Side-chain swaps in a minibinder against an SCP domain-containing protein

The target was an SCP domain-containing protein from Volvocaceae.

Target sequence: MAPGCADVSAALDKHNFYRTRHQAPSMTWSSTLQASAQAWANTLASEGCGLRHSGAGENLYAASTSGSSITANCTSATTAWYNEVAAYKFTDTPWTDNQPFSKIGHFTQVVWKASVQLGCGAATATTYSGWKCVAIACHYSPPGNLAYDSSFYANVLPPLARVVM

Starting minibinder: MRTFKFYTKNGSPLYVTVEDDGDLTIALSDDDFEKAIKDVEEDGRLVLPSDESVRDALDEILSKSRRLKAVYEDDDGNIVLELKK

In silico complex, binder last:
Amino acid sequence: MAPGCADVSAALDKHNFYRTRHQAPSMTWSSTLQASAQAWANTLASEGCGLRHSGAGENLYAASTSGSSITANCTSATTAWYNEVAAYKFTDTPWTDNQPFSKIGHFTQVVWKASVQLGCGAATATTYSGWKCVAIACHYSPPGNLAYDSSFYANVLPPLARVVM
Amino acid sequence: MRTFKFYTKNGSPLYVTVEDDGDLTIALSDDDFEKAIKDVEEDGRLVLPSDESVRDALDEILSKSRRLKAVYEDDDGNIVLELKK
């Protein structure tokens, strides 16, 4: 079964909400990236929803529930990816200062300034024990997370400060 | 429903949600997900490093879930979530 994201337009909107916060241009949806992300999500779900990357410019998310069903909620994936911002250090040498990369690399792709297209896919499976799982993939073009201080400095901008009066 | 944030041994966030009906949902964004789910499926337990920020919530997790039979810290200091069959 390969139902796709239950919430495609909301997933794009959630990305763009976070991107505006970080001074990154809004992305547009790509049916080509959606197709590649969907094919990868199908593969991951067929393997039991374990996560492994297909390539660069990719965020992955998996969930498993003891309940009777699971929703392919790509906005929940986007929120989980963005929440890594809490661990991110906005410094002059951000690649060097934000190790291990696994703690923050999903956030940096979400807000990566140079990435301009997004497509996501999702697929569900039932595990042998009867748990329901979902694998979610989003693909980004151009791919972010180029492993250099200069690239992170230029592409992962601090959030805009807001004054609440 | 209520979501509790844990960390894997590798430092990645792992989320455990106790749904309104007491079911559990486990979510993760890195390759530790397969191990976590395999442990639940094969051993009936999720073992996570100790984290003082969730210690006060362990009784709440146990009381709200219909899928957990025990939540405790083991002799090595790990948090253990044991599932009912």

Binding was never measured, and every structure and outcome described here is a computed prediction.

The first step made the binder swaps L24I, D30G and I37M, and computed binding went up. Ile24, on the binder's third strand, kept the backbone hydrogen bonds to target Thr65 and Ser66, and Met37, on its first helix, kept the contact with target Ser64. Both now also reached target Trp131, while Gly30, like the aspartate before it, only grazed target Leu51. Covering the large indole ring with nonpolar side chains may explain the gain. This design became the incumbent, the base for further swaps.

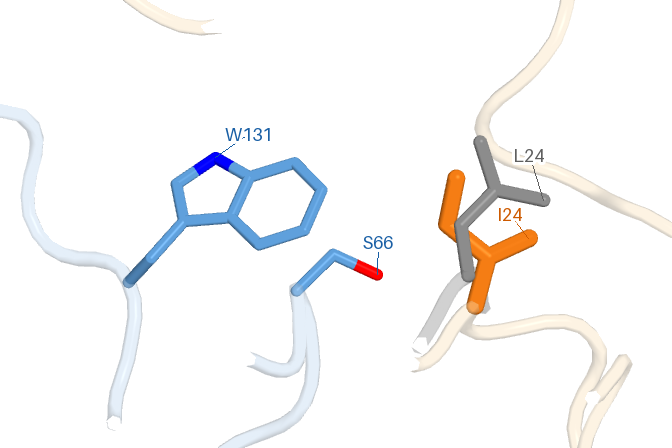
L24I beside target Ser66 and Trp131, with the old side chain gray, the new one orange and target residues blue. Throughout, dashed lines are the polar contacts of just the one model drawn; the text follows the consensus of the predictions, so the two can differ.

Next came Y15M, I24W and F33Y, which were predicted to weaken binding sharply. In the incumbent, binder Tyr15 lay against target Ala80, Ile24 against target Trp131, and Phe33 against target Cys49, Ala62 and Ala63. The variant could not be placed reliably on the target, so crowding by the larger residues at 24 and 33 is only a guess. The swaps were dropped.

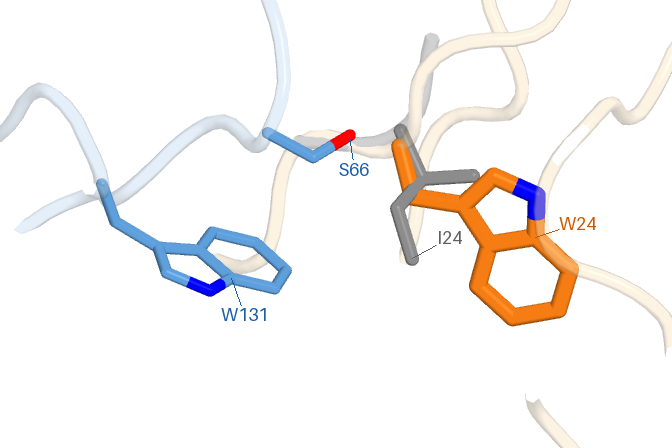
I24W with target Ser66 and Trp131.

With N10D, D23T and V40L, computed binding fell steeply, and the incumbent stayed. Binder Asp23 had hydrogen-bonded to target Ser66, Val40 had rested on target Trp131, and Asn10 had only brushed target Lys103. Threonine may have missed the aspartate's bond, or leucine may have been too long, but no dependable complex emerged to settle it.

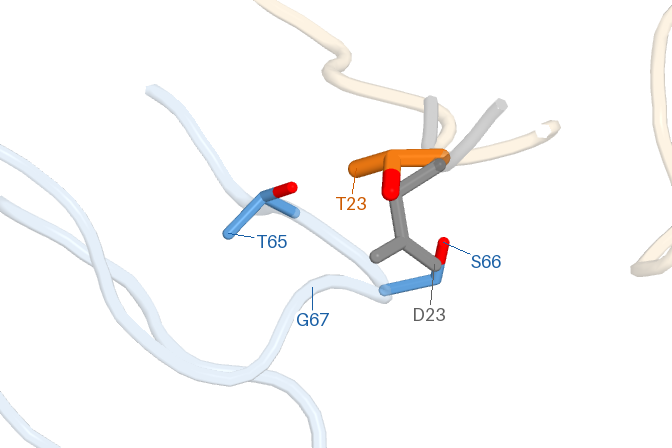
D23T with target Thr65, Ser66 and Gly67.

The swaps I24E, E34I and E41M were predicted to be very harmful and were discarded. The variant's position was uncertain, but the old contacts suggest two costs. I24E put a charge where isoleucine had covered target Trp131, and E41M removed a carboxylate on the first helix that hydrogen-bonded to target Thr127 and Ser129. Binder Glu34 had scarcely reached target Gly50.

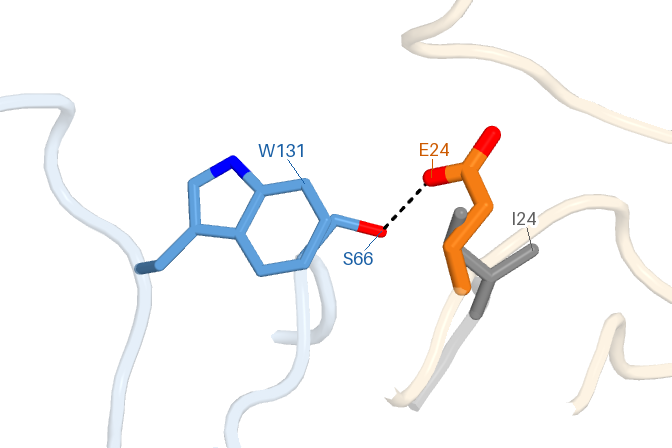
I24E with target Ser66 and Trp131.

The fifth step combined E41D, E42D and R67K, and computed binding dropped far below the incumbent's, leaving no trustworthy pose. Although every charge was preserved, a shorter Asp41 may have fallen short of target Thr127 and Ser129. Lysine may also have missed the hydrogen bond from binder Arg67, in a loop, to the backbone of target Ser66. Binder Glu42 had only skimmed target Tyr128. None of the swaps was kept.

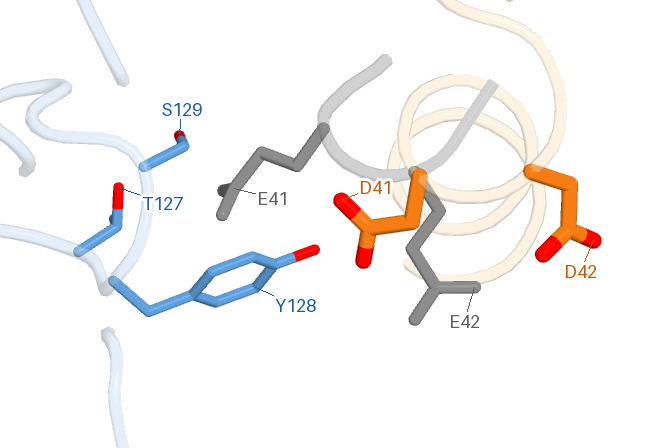
E41D and E42D, laid onto the incumbent's pose, with target Thr127, Tyr128 and Ser129.

Together, L28G, S29P and E42D were predicted to strengthen binding. Gly28 preserved the third strand's backbone pairing with target Ala62. Just past that strand, Ser29 had hydrogen-bonded to target Trp81 and His106, whereas Pro29 nestled against both and against target Tyr61. A proline ring suits such aromatic surroundings, which may account for the gain. Asp42 made no lasting contact, and binder Glu34 now met target Gly50. This became the incumbent.

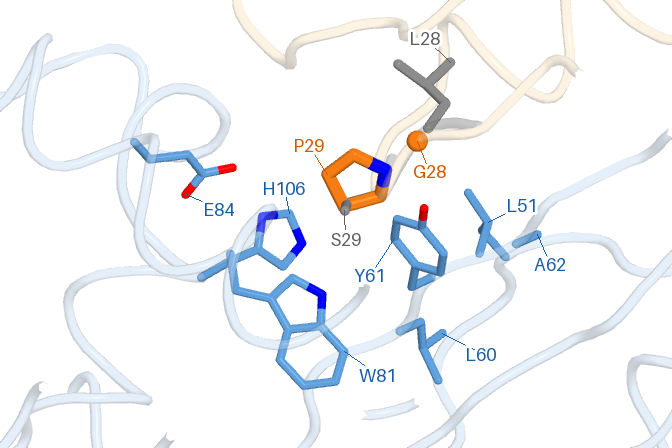
S29P and L28G with target residues including Tyr61, Ala62, Trp81 and His106.

After T25S, G28M and E34V, computed binding went down heavily, so the incumbent stood. Binder Thr25 had touched and hydrogen-bonded to target Thr65, Gly28 had paired with target Ala62, and Glu34 had bonded to the backbone of target Leu51. Serine lacks threonine's methyl group, methionine adds bulk, and valine's side chain cannot hydrogen-bond. Without a reliable complex, the cause remained open.

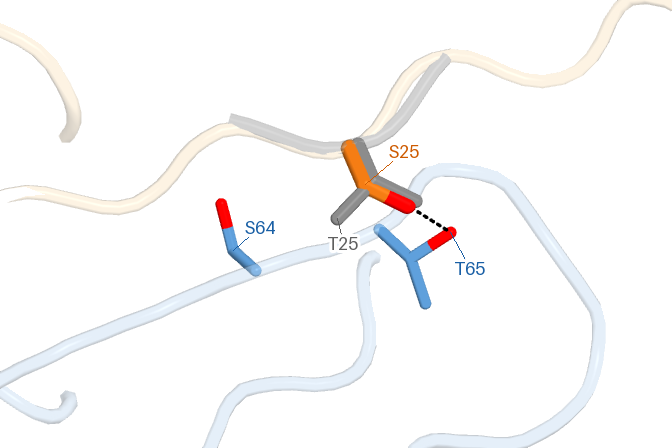
T25S with target Ser64 and Thr65.

The next swaps, S12H, E34I and R67H, were predicted to weaken binding greatly and were set aside. His12, on the second strand, touched target Ser102, Ile34 touched target Gly50, and His67 touched target Ser66. Yet each had lost a hydrogen bond to the target's backbone, at Ser102, Leu51 and Ser66 respectively, and binder Asp23 no longer lay against Ser66. Simple contact apparently did not replace those polar links.

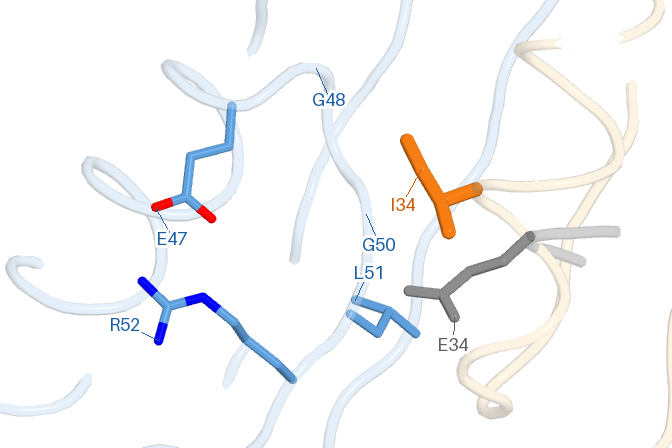
E34I with target residues including Gly50, Leu51 and Arg52.

K5R, E41R and L83E sent computed binding far down and were not retained. Arg41 still touched target Tyr128 but lost the bonds to Thr127 and Ser129, whose hydroxyls seem to prefer a carboxylate. Glu83, on the sixth strand, kept leucine's contact with target Trp131 and added a hydrogen bond, though burying a charge there may have cost more than the bond returned. Binder position 5 stayed at the fringe of target Asn83.

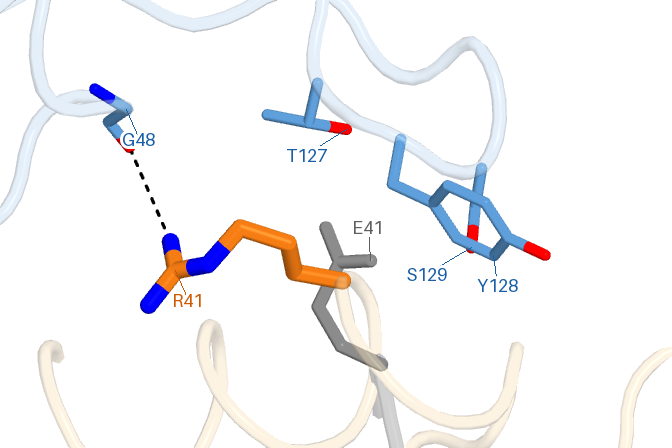
E41R with target Gly48, Thr127, Tyr128 and Ser129.

The tenth step, I24A, F33L and E34D, was predicted to be strongly harmful. Ala24 kept its backbone bonds but lost target Trp131. Where Phe33 had spanned target Leu51, Ala62, Ala63 and Ser64, Leu33 met only Ala62, and Asp34 lost the bond to the Leu51 backbone. The smaller side chains probably lacked the necessary reach, and the incumbent remained.

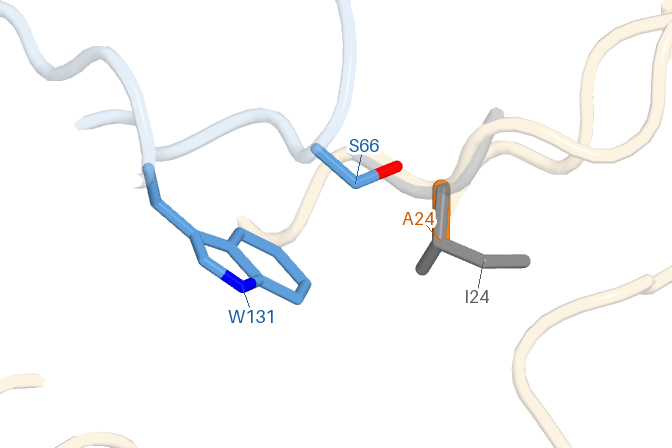
I24A with target Ser66 and Trp131.

E34Q, D56E and D75E were predicted to be harmless, with no real gain, and were not adopted. Gln34 still touched target Gly50 but lost the bond to Leu51, while binder positions 56 and 75 had no steady contact before or after. That bond therefore looked dispensable, and its loss alone is unlikely to explain the earlier declines.

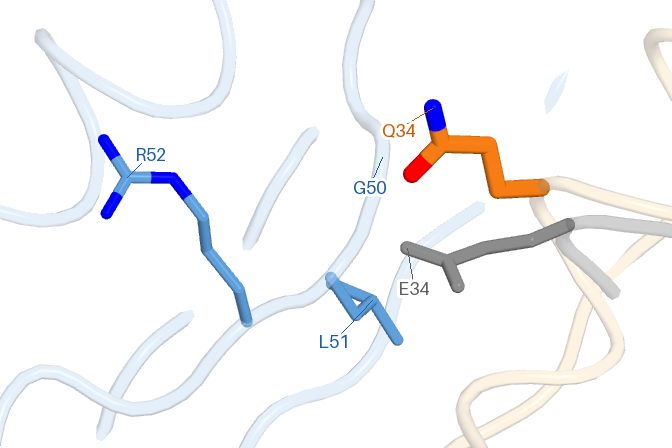
E34Q with target Gly50, Leu51 and Arg52.

The pair D23K and E41L lowered computed binding severely and was rejected. Lys23 kept the contact with target Gly67 but lost Ser66, hydrogen bond included. Leu41 lay against target Thr127 and Ser129 without bonding to them. Both swaps took a carboxylate away from hydroxyl-bearing residues, and either could have caused the fall.

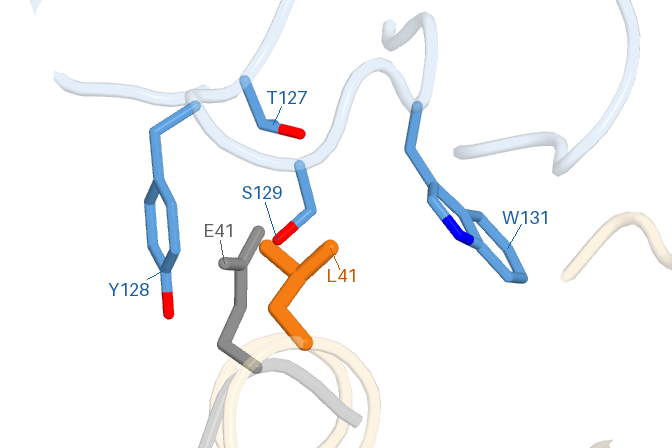
E41L with target Thr127, Tyr128, Ser129 and Trp131.

With N10I and K35D, computed binding rose, giving a new incumbent. Neither new residue held a steady contact, and the loop at binder position 10 gave up a backbone hydrogen bond to target Ser102. Elsewhere, binder Glu41 gained contact with target Trp131, and Asp42 with target Tyr128. The swapped residues' own contacts did not explain the result.

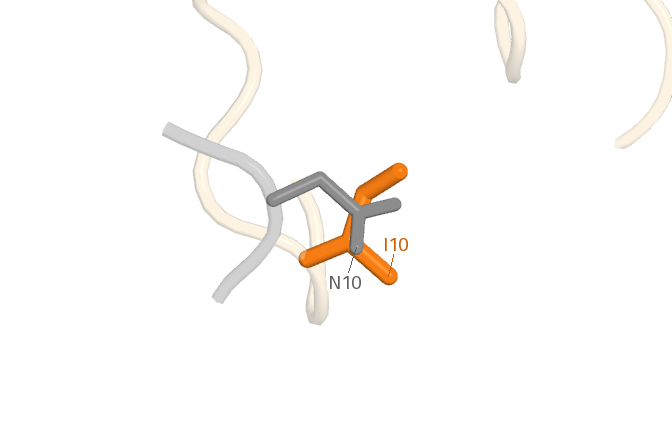
N10I, with no target residue near enough to draw.

D23L, I26E and E41D followed and were predicted to weaken binding drastically, leaving the incumbent in place. No credible pose was found. Leucine could not supply binder Asp23's bond to target Ser66, Glu26 brought a charge where isoleucine had covered target Trp131, and Asp41 again shortened the reach toward target Thr127 and Ser129. Any of these may have contributed.

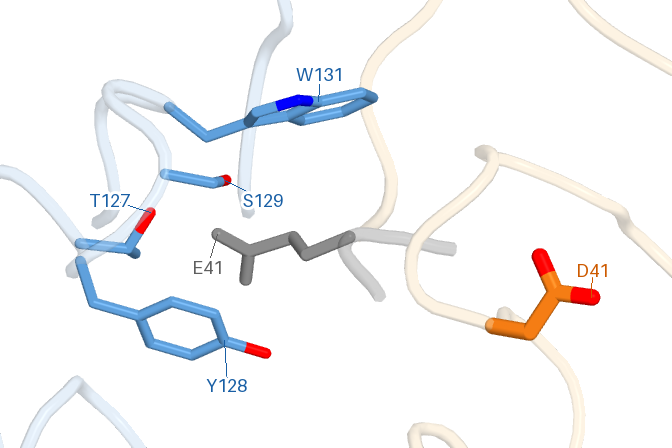
E41D, laid onto the incumbent's pose, with target Thr127, Tyr128, Ser129 and Trp131.

The swaps D31M, K64R and L83F were predicted to be helpful and were kept. In the loop after the third strand, Asp31 had hardly reached target Leu51, whereas Met31 lay against both Leu51 and His53. Phe83 maintained the contact with target Trp131, now with an aromatic ring, and Arg64 made no lasting contact. Added nonpolar contact at 31, 83 or both is a plausible reason.

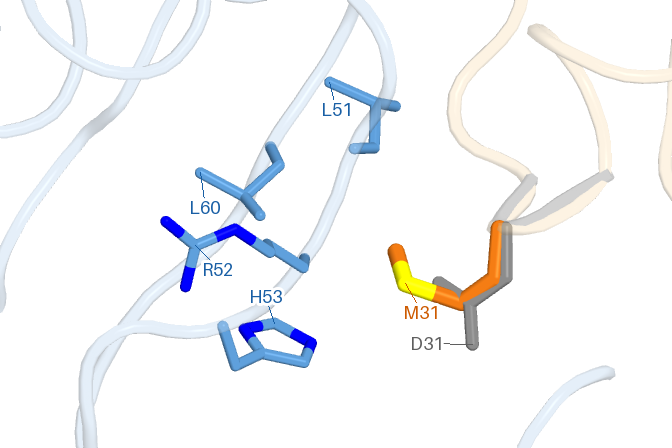
D31M with target Leu51, Arg52, His53 and Leu60.

That design was the best overall, with predicted binding far stronger than at the start. It carried N10I, L24I, L28G, S29P, D30G, D31M, K35D, I37M, E42D, K64R and L83F.

Final minibinder: MRTFKFYTKIGSPLYVTVEDDGDITIAGPGMDFEDAMKDVEDDGRLVLPSDESVRDALDEILSRSRRLKAVYEDDDGNIVLEFKK

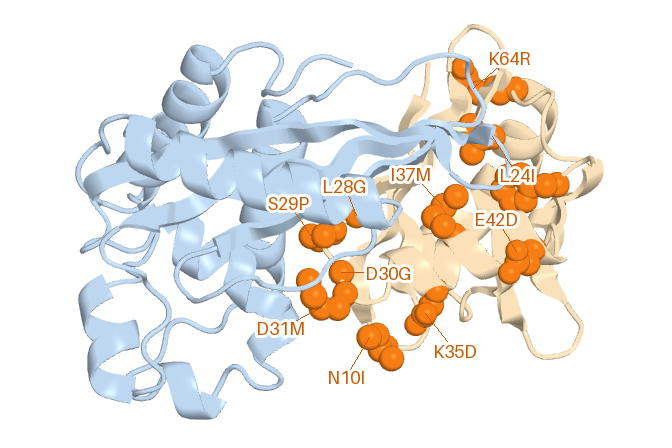
The final complex, with the target pale blue, the binder pale orange and side chains that differ from the start as orange spheres.

The predictions favor a binder whose third strand pairs backbone to backbone with target Ser66, Ser64 and Ala62, through positions 24, 26 and 28. They favor nonpolar cover for target Trp131, supplied by binder Ile24, Ile26, Met37, Val40 and Phe83. Further along, the preferred design set Pro29 against target Tyr61 and His106, Met31 against target Leu51 and His53, and Phe33 against target Ala62 and Ala63. Its main polar anchors were binder Glu41, bonded to target Thr127 and Ser129, and binder Asp23 and Arg67, bonded to target Ser66.

The predictions argue against replacing those anchors, even with residues of like charge, against charges at 24, 26 or 83, and against much larger or smaller side chains at 24 or substitutes for Phe33. Because every step combined swaps, these preferences are inferences from groups of changes.